User: The target is an Acidilobus protein containing a dinitrogenase iron-molybdenum cofactor biosynthesis domain, and the binder is a 93-residue minibinder.

Target sequence: MRIAIFYGGQDFALQPLSRAEVLGIIDEEQKVVEQYENPAPEMGSQAAIEGLIELGAKAVIVRDDTLSQSEYKALKGQVKFMPTQLGNLYDVLEHLEEVKQGAKDQLEGLEQGESAQQES

Starting binder: EEEEEEEELDLFFYAYMMDFDGKVRYTMRLTLESENRIRVEVYTDEGEFTAYFDLDDEDLDYEVEVSDVDEEVIEEYFESIASAVKLFLILIR

This is the structural model for those sequences.
């Protein structure tokens, strides 16, 4: 399974999709991380979304600040979301199985706000 | 060659593969060599090779022109090269 993750190039701290220096792809089968320059800072968030899909990601690791609502909407239905409170790539890798178990199809905090409070 | 127009026109992109403890397994440098050709330089523990992709080619196949590794080894990197090229194409459009 290939999982997208966004982080800083020197400190590996998780960063929002729109600003992260690195678009990383965790390949669980090979037990490797592919690291690419994230296109979003220069080309906009849609470029990073297209990029991670082209790179075969089926999930995205997210913190509270990783995705804007528009970015979430563009990814919903195409990837699963793996929420985490962990702060950097290596903590995620160390606890990857726990992070994967939290995979879900939607993020309640981003499900719209306008009517999300009603559960339907 | 290094101070001519080619260096001013080159676009560079680096891709790295590392294992889960952070050891880099290979690096790739992708360059837009011309409007229609991408050069991919791959550096591994088993040696180095260079692949070229012709963007006008319908199949987007690669050609290896410089290698000190066996073709069987080069084939092991084919999917990684294709992934890096896909992202590079997004960056250069």
């Amino acid at each position: 399974m290939r999982i997208a993750i966004f982080y800083g190039g020197q400190d590996f701290a998780l960063q929002p999709l729109s600003r992260a220096e690195v678009l990383g792809i965790i390949d669980e089968e090979q037990k490797v991380v592919e690291q690419y320059e994230n296109p979003a800072p220069e080309m906009g968030s849609q470029a990073a979304i297209e990029g991670l899909i082209e790179l075969g990601a089926k999930a995205v690791i997210v913190r509270d600040d990783t995705l804007s609502q528009s970015e979430y909407k563009a990814l919903k239905g195409q990837v699963k979301f793996m929420p985490t409170q962990l702060g950097n790539l290596y903590d995620v890798l160390e606890h990857l199985e726990e992070v994967k178990q939290g995979a879900k199809d939607q993020l309640e905090g981003l499900e719209q706000g306008e009517s999300a409070q009603q559960e339907s | 060659e290094e101070e001519e127009e080619e260096e001013e026109l080159d676009l560079f992109f680096y891709a790295y593969m590392m294992d889960f403890d952070g050891k880099v397994r290979y690096t790739m440098r992708l360059t837009l060599e011309s409007e229609n050709r991408i050069r991919v330089e791959v550096y591994t523990d088993e040696g180095e090779f260079t692949a070229y992709f012709d963007l006008d080619d319908e199949d987007l196949d690669y050609e290896v022109e410089v290698s000190d590794v066996d073709e069987e080894v080069i084939e092991e990197y084919f999917e990684s090269i294709a992934s890096a090229v896909k992202l590079f194409l997004i960056l250069i459009r």

What does the site look like?

Model: It centres on a target strand running from Lys31 to Glu37, followed by Pro39 in a loop. Nearby helices supply Ala47, Glu50, Gly51, Glu54 and Leu55, as well as Tyr90, Leu93 and Leu96. The binder meets it with its first strand, the following loop and its second helix. All structures and binding changes here are computed, not measured.

User: Is there any predicted binding penalty from the binder edits Asp19Asn+Leu91Glu?

Model: None, and no bonus either, so the parent sequence, the best design so far, stays. Loop residue 19 only grazes the target's Lys31 and Val32 in either form. Glu91, in the second helix, rests on target Pro39 as leucine does, but brings a negative charge near target Glu37. That could be repulsive, yet the pair shows no net cost.

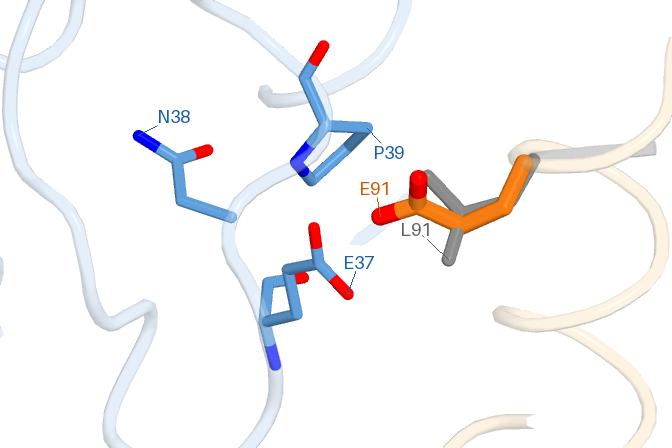
Leu91Glu beside target Glu37, Asn38 and Pro39, with the old side chain gray, the new one orange and the target's residues blue. Each close-up shows one of several predicted models, with close polar atoms joined by dashes; the text goes by what most predictions agree on, which may be fewer bonds.

User: Is it correct to say that Tyr16Asn is predicted to outperform the parent sequence in binding?

Model: Correct, by a large margin, and it is carried forward. This first-strand position already forms a backbone hydrogen bond with target Gln35. Asparagine keeps it and adds a bond from its side chain to the same residue. A short amide, able to donate and accept hydrogen bonds, probably reinforces the strand pairing.

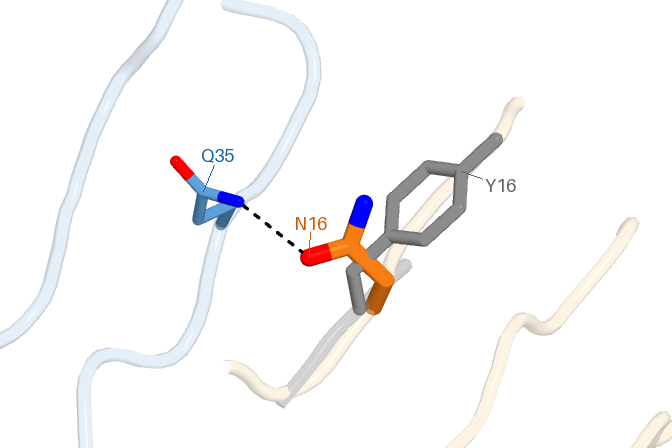
Tyr16Asn beside target Gln35.

User: Is predicted binding lower or higher after Tyr14Glu+Lys86Glu?

Model: Lower, so both edits are dropped. First-strand Tyr14 lies against target Glu37 and shares a backbone hydrogen bond with it, whereas glutamate only brushes that stretch. In the second helix, Lys86 rests on target Glu54, and Glu86 puts like charges together. Adding acids near acids plausibly hurts, though either edit could be responsible.

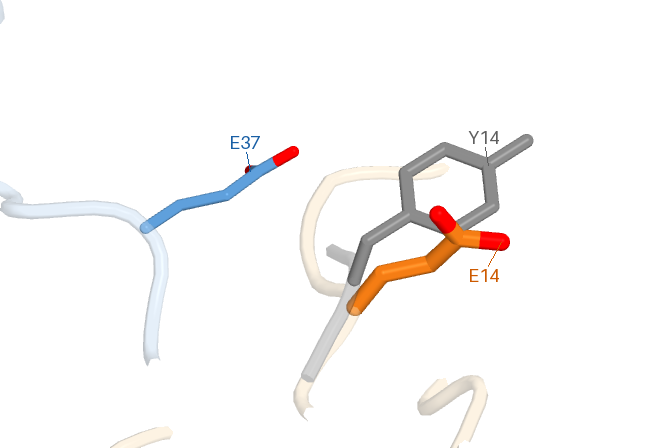
Tyr14Glu beside target Glu37.

User: True or false: compared with the parent sequence, Ala15Ser+Leu91His changes predicted binding very little.

Model: False; it improves, and both edits join the parent sequence. First-strand residue 15 sits against target Tyr36 as either alanine or serine. His91 retains leucine's contact with target Pro39 but loses the one with Met43. These contacts don't explain the gain, and neither edit can be credited alone.

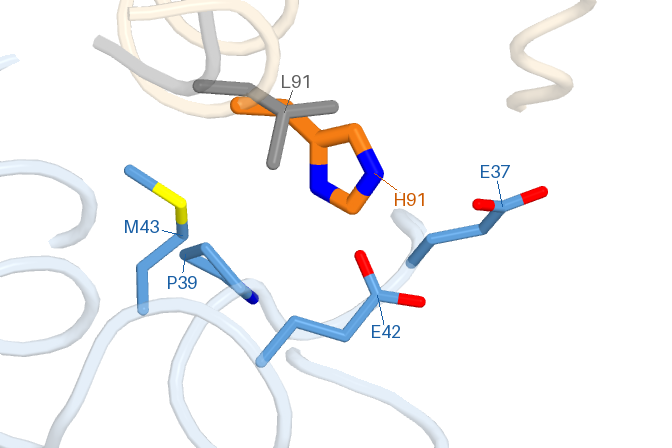
Leu91His among target Glu37, Pro39, Glu42 and Met43.

User: Does Met17Lys carry a predicted binding penalty?

Model: Yes, so it is not kept. Both side chains reach from the first strand to target Val32, leaving the contact unchanged. A charged group may be uncomfortable beside this nonpolar residue, but that is an inference.

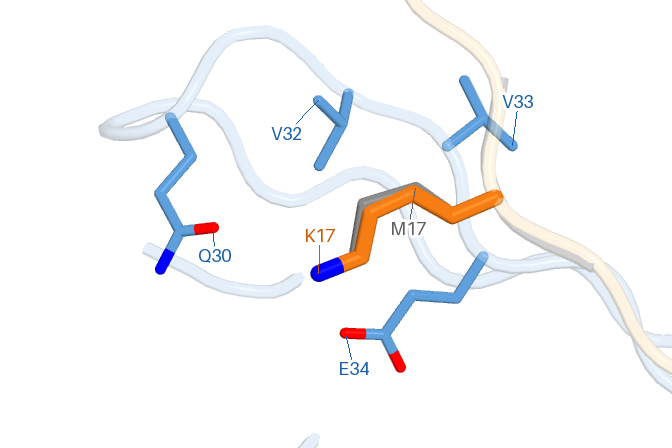
Met17Lys near target Gln30, Val32, Val33 and Glu34.

User: Is the Phe12Arg+Asp19Gln candidate expected to bind better than the parent sequence?

Model: No, it is expected to underperform, and is set aside. The binder's Phe12, in a loop, just reaches target Glu37, while arginine finds no stable partner despite its opposite charge. Gln19 skims target Lys31 and Val32 much as aspartate does. Such marginal contacts leave the decline unexplained.

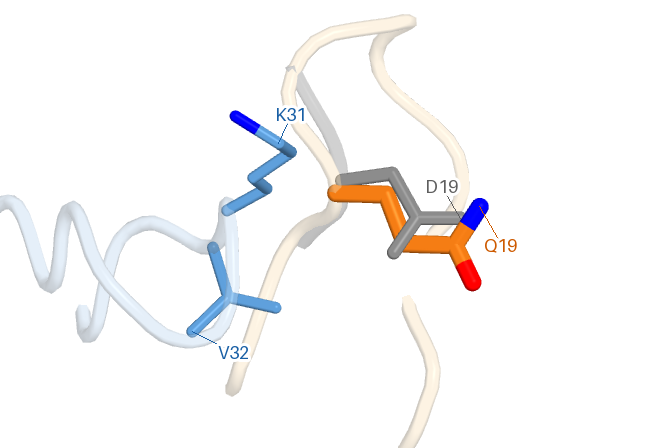
Asp19Gln near target Lys31 and Val32.

User: Does predicted binding go down or up after Gly22Val?

Model: Far down, and glycine stays. Gly22 lies in a binder loop, in faint contact with target Tyr90. With valine, the model cannot place the binder reliably, so new contacts can't be described. The loop may need backbone angles that glycine adopts easily, or may lack room for a branched side chain.

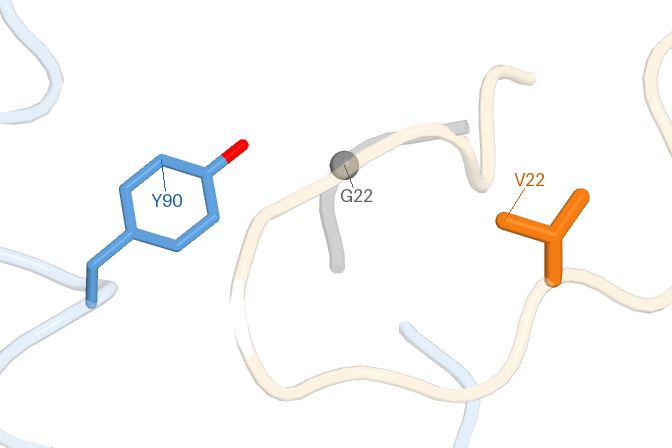
Gly22Val near target Tyr90, with the variant laid onto the earlier design's pose.

User: True or false: Met17Ala+Leu87Met makes little difference to predicted binding.

Model: False; it improves, and the pair is carried forward. Ala17 keeps the contact with target Val32 and adds Glu34. In the second helix, Met87 covers target Tyr36, Pro39 and Gly51 as leucine does, and also reaches Leu55. Elsewhere, binder Lys86 gains contact with target Glu54, while binder Phe13 leaves target Glu37. Flexible methionine may fill its nonpolar patch better, and alanine may let the strands sit closer, but their effects aren't separated.

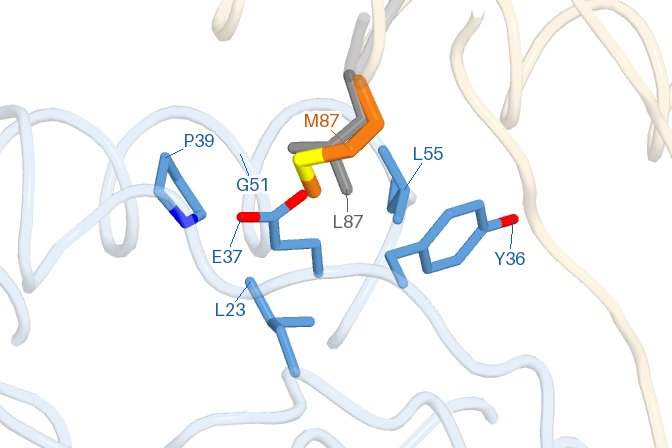
Leu87Met among target Leu23, Tyr36, Pro39, Gly51 and Leu55.

User: Any predicted binding penalty from Met87Gly?

Model: Yes, a large one, so methionine stays. Glycine has only glancing contact with target Tyr36 and Leu55, and loses Pro39 and Gly51. Binder Ile90 trades target Ala47 for Gly51 and Leu55, apparently without making up the loss. Removing the side chain probably leaves a nonpolar hollow unfilled, and glycine may also loosen the helix.

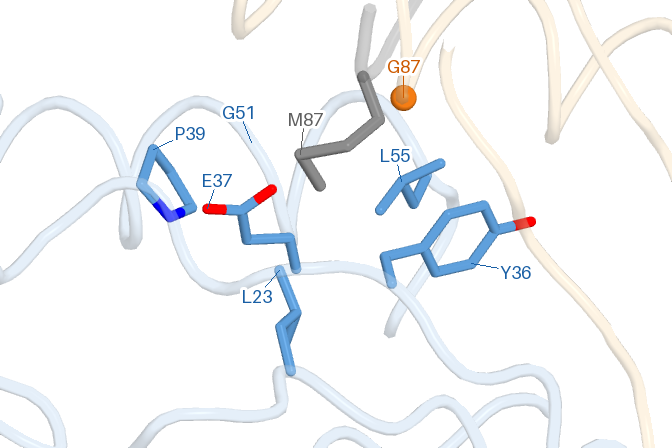
Met87Gly among target Leu23, Tyr36, Pro39, Gly51 and Leu55.

User: Is it correct that Met18Ile+Ser83Asn outperforms the parent sequence in predicted binding?

Model: Incorrect; it is on par, and the parent sequence stands. First-strand Met18 touches target Phe12, Val33, Gln35 and Tyr90. Isoleucine keeps Val33 and Gln35, plus the backbone hydrogen bond to Val33, but loses the aromatic partners. In the second helix, Ser83 grazes target Arg2, Glu34, Tyr36 and Leu55, whereas asparagine settles against Leu55. The edits might offset each other, or each matter little.

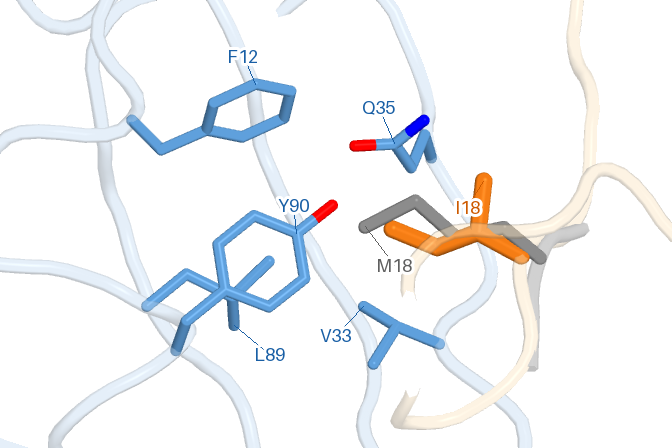
Met18Ile among target Phe12, Val33, Gln35 and Tyr90.

User: With Met18Ile alone, is predicted binding lower or higher?

Model: Neither; it is essentially the same, and Met18 remains. Isoleucine again holds the backbone bond and the packing against target Val33 and Gln35, without Phe12 or Tyr90. Methionine's longer reach seems dispensable when another hydrophobic side chain covers the target strand.

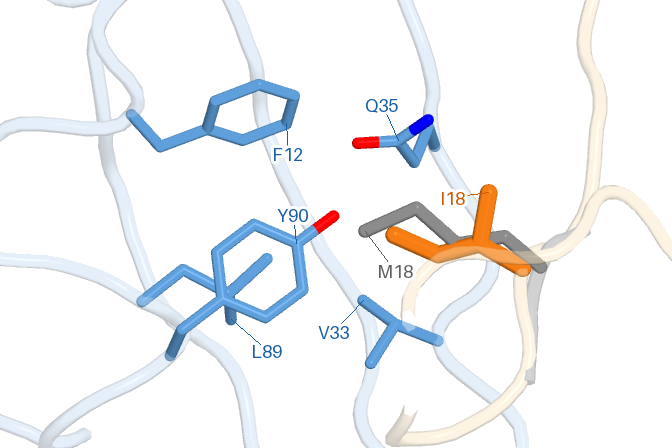
Met18Ile on its own, near target Phe12, Val33, Gln35 and Tyr90.

User: True or false: Ser83Asn by itself changes predicted binding very little.

Model: True, and it isn't adopted. Serine's light touches again give way to firmer contact with target Leu55. A polar amide probably gains little from lying against leucine. With each edit neutral alone, the earlier pair needs no cancellation to explain it.

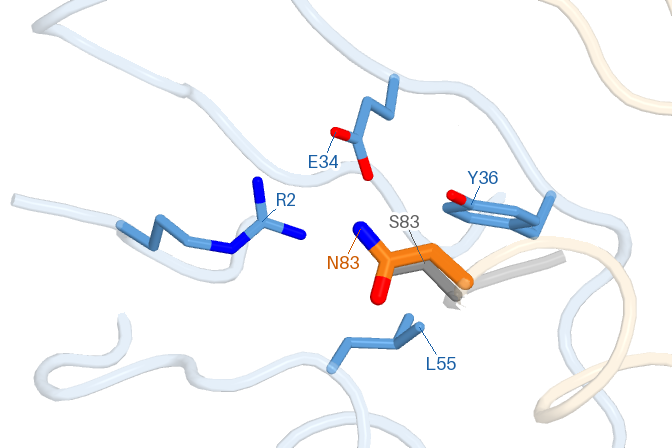
Ser83Asn near target Arg2, Glu34, Tyr36 and Leu55.

User: Is Met18Ile+Asp59Glu predicted to cost any binding?

Model: No cost and no bonus, so the parent sequence is unchanged. Ile18 keeps its backbone bond and touches target Val33, Gln35 and, this time, Tyr90, though not Phe12. Residue 59, in the binder's fifth strand, has no lasting target contact with either acid. Binder Arg25 also comes to rest on target Val32, with no evident benefit.

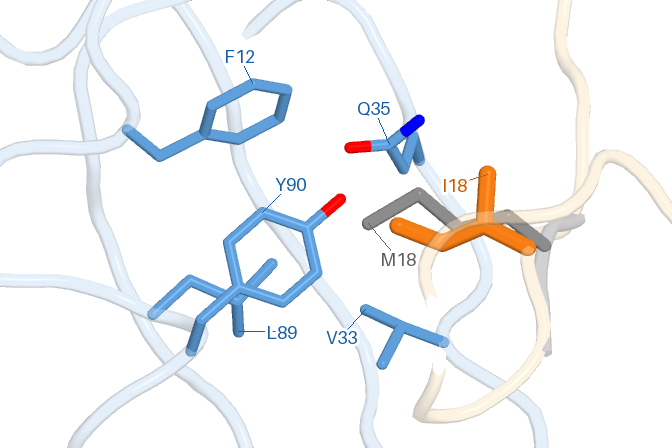
Met18Ile, from the candidate that also carries Asp59Glu, near target Phe12, Val33, Gln35 and Tyr90.

User: Would it be correct to expect stronger binding from Ala17Leu+Asp19Ser than from the parent sequence?

Model: Incorrect; it is predicted to underperform and is dropped. Leu17 meets target Val32 and Glu34 just as alanine does, and Ser19 stays at the fringe of Lys31 and Val32. Binder Phe13 even gains packing on target Glu37, and binder Tyr14 a backbone hydrogen bond to it. The contacts don't account for the loss. Extra bulk at 17 could be awkward, but Ser19 may contribute too.

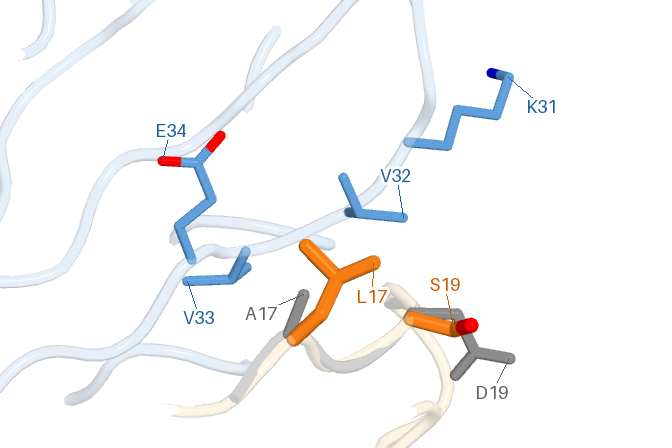
Ala17Leu+Asp19Ser beside target Lys31, Val32, Val33 and Glu34.

User: Is modelled binding lower or higher after Met18Asn?

Model: Lower, so Met18 is retained. The backbone hydrogen bond to target Val33 survives, but the packing on Phe12, Val33, Gln35 and Tyr90 disappears. Since isoleucine is tolerated here, the position appears to need a hydrophobic side chain, for which backbone pairing is no substitute.

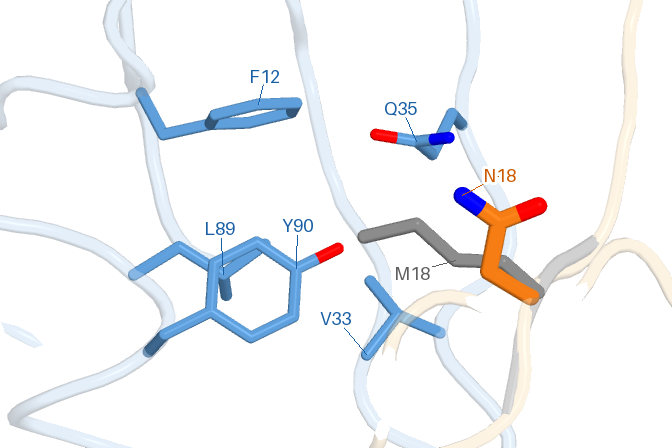
Met18Asn near target Phe12, Val33, Gln35 and Tyr90.

User: True or false: Tyr26Lys leaves predicted binding nearly unchanged.

Model: False; it deteriorates sharply, and tyrosine stays. Tyr26, in the binder's second strand, only brushes target Glu34, and lysine makes no persistent target contact despite the complementary charge. Binder Ala17 also loses its packing on target Val32 and Glu34. This suggests the ring works indirectly, supporting the fold that positions the first strand.

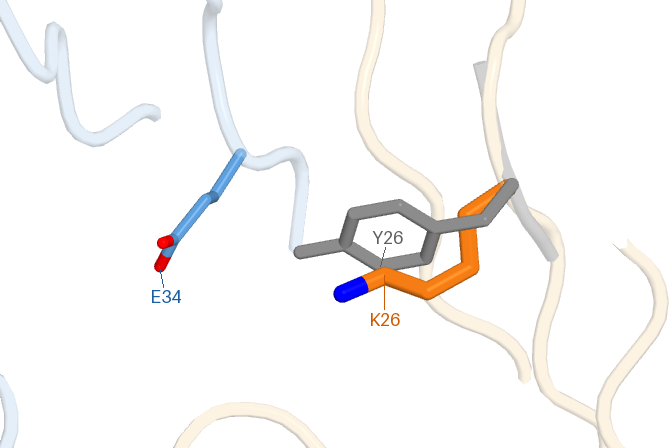
Tyr26Lys near target Glu34.

User: Which design comes out best overall?

Model: The one carrying Ala15Ser+Tyr16Asn+Met17Ala+Leu87Met+Leu91His. It is predicted to bind far better than the starting binder, and its interface is modelled with confidence.

Final binder: EEEEEEEELDLFFYSNAMDFDGKVRYTMRLTLESENRIRVEVYTDEGEFTAYFDLDDEDLDYEVEVSDVDEEVIEEYFESIASAVKMFLIHIR

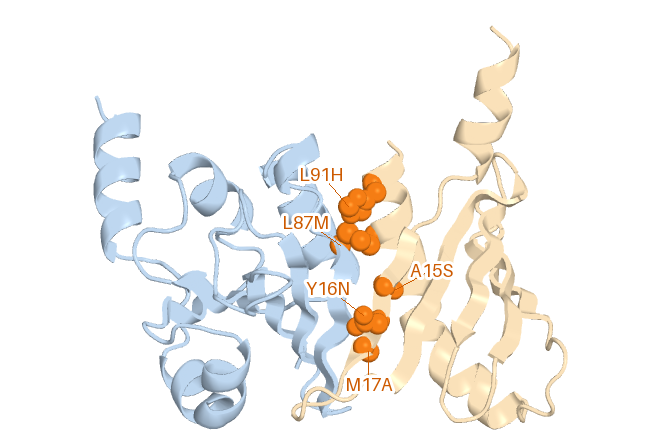
The whole final complex, with the target pale blue, the binder pale orange and side chains that differ from the start as orange spheres.

User: What does this target want from a binder?

Model: The predictions favor a binder strand paired with the target's through backbone hydrogen bonds to Val33 and Gln35. Along it, they favor asparagine at 16 to bond with target Gln35, and a hydrophobic residue at 18, either methionine or isoleucine. Small Ser15 and Ala17 fit against target Tyr36 and Val32, though each arrives with another edit. Binder Phe13 also rests on Tyr36, and Phe20 covers a largely nonpolar patch including target Ile26, Leu93 and Leu96; neither is varied.

On the second helix, they favor a substantial nonpolar side chain at 87, such as methionine, against target Tyr36, Pro39, Gly51 and Leu55. Around it, binder Ile90 touches target Pro39, Ala47 and Glu50, and His91 hydrogen-bonds to the backbone of target Glu37 in the final model. Binder Lys86 meets target Glu54, and Arg93 forms a salt bridge with target Glu50.

The predictions also favor keeping binder Gly22 and Tyr26, slight as their target contacts are. They argue against lysine at 17, asparagine at 18, glycine at 87, and glutamates placed together at 14 and 86, facing the target's own acids.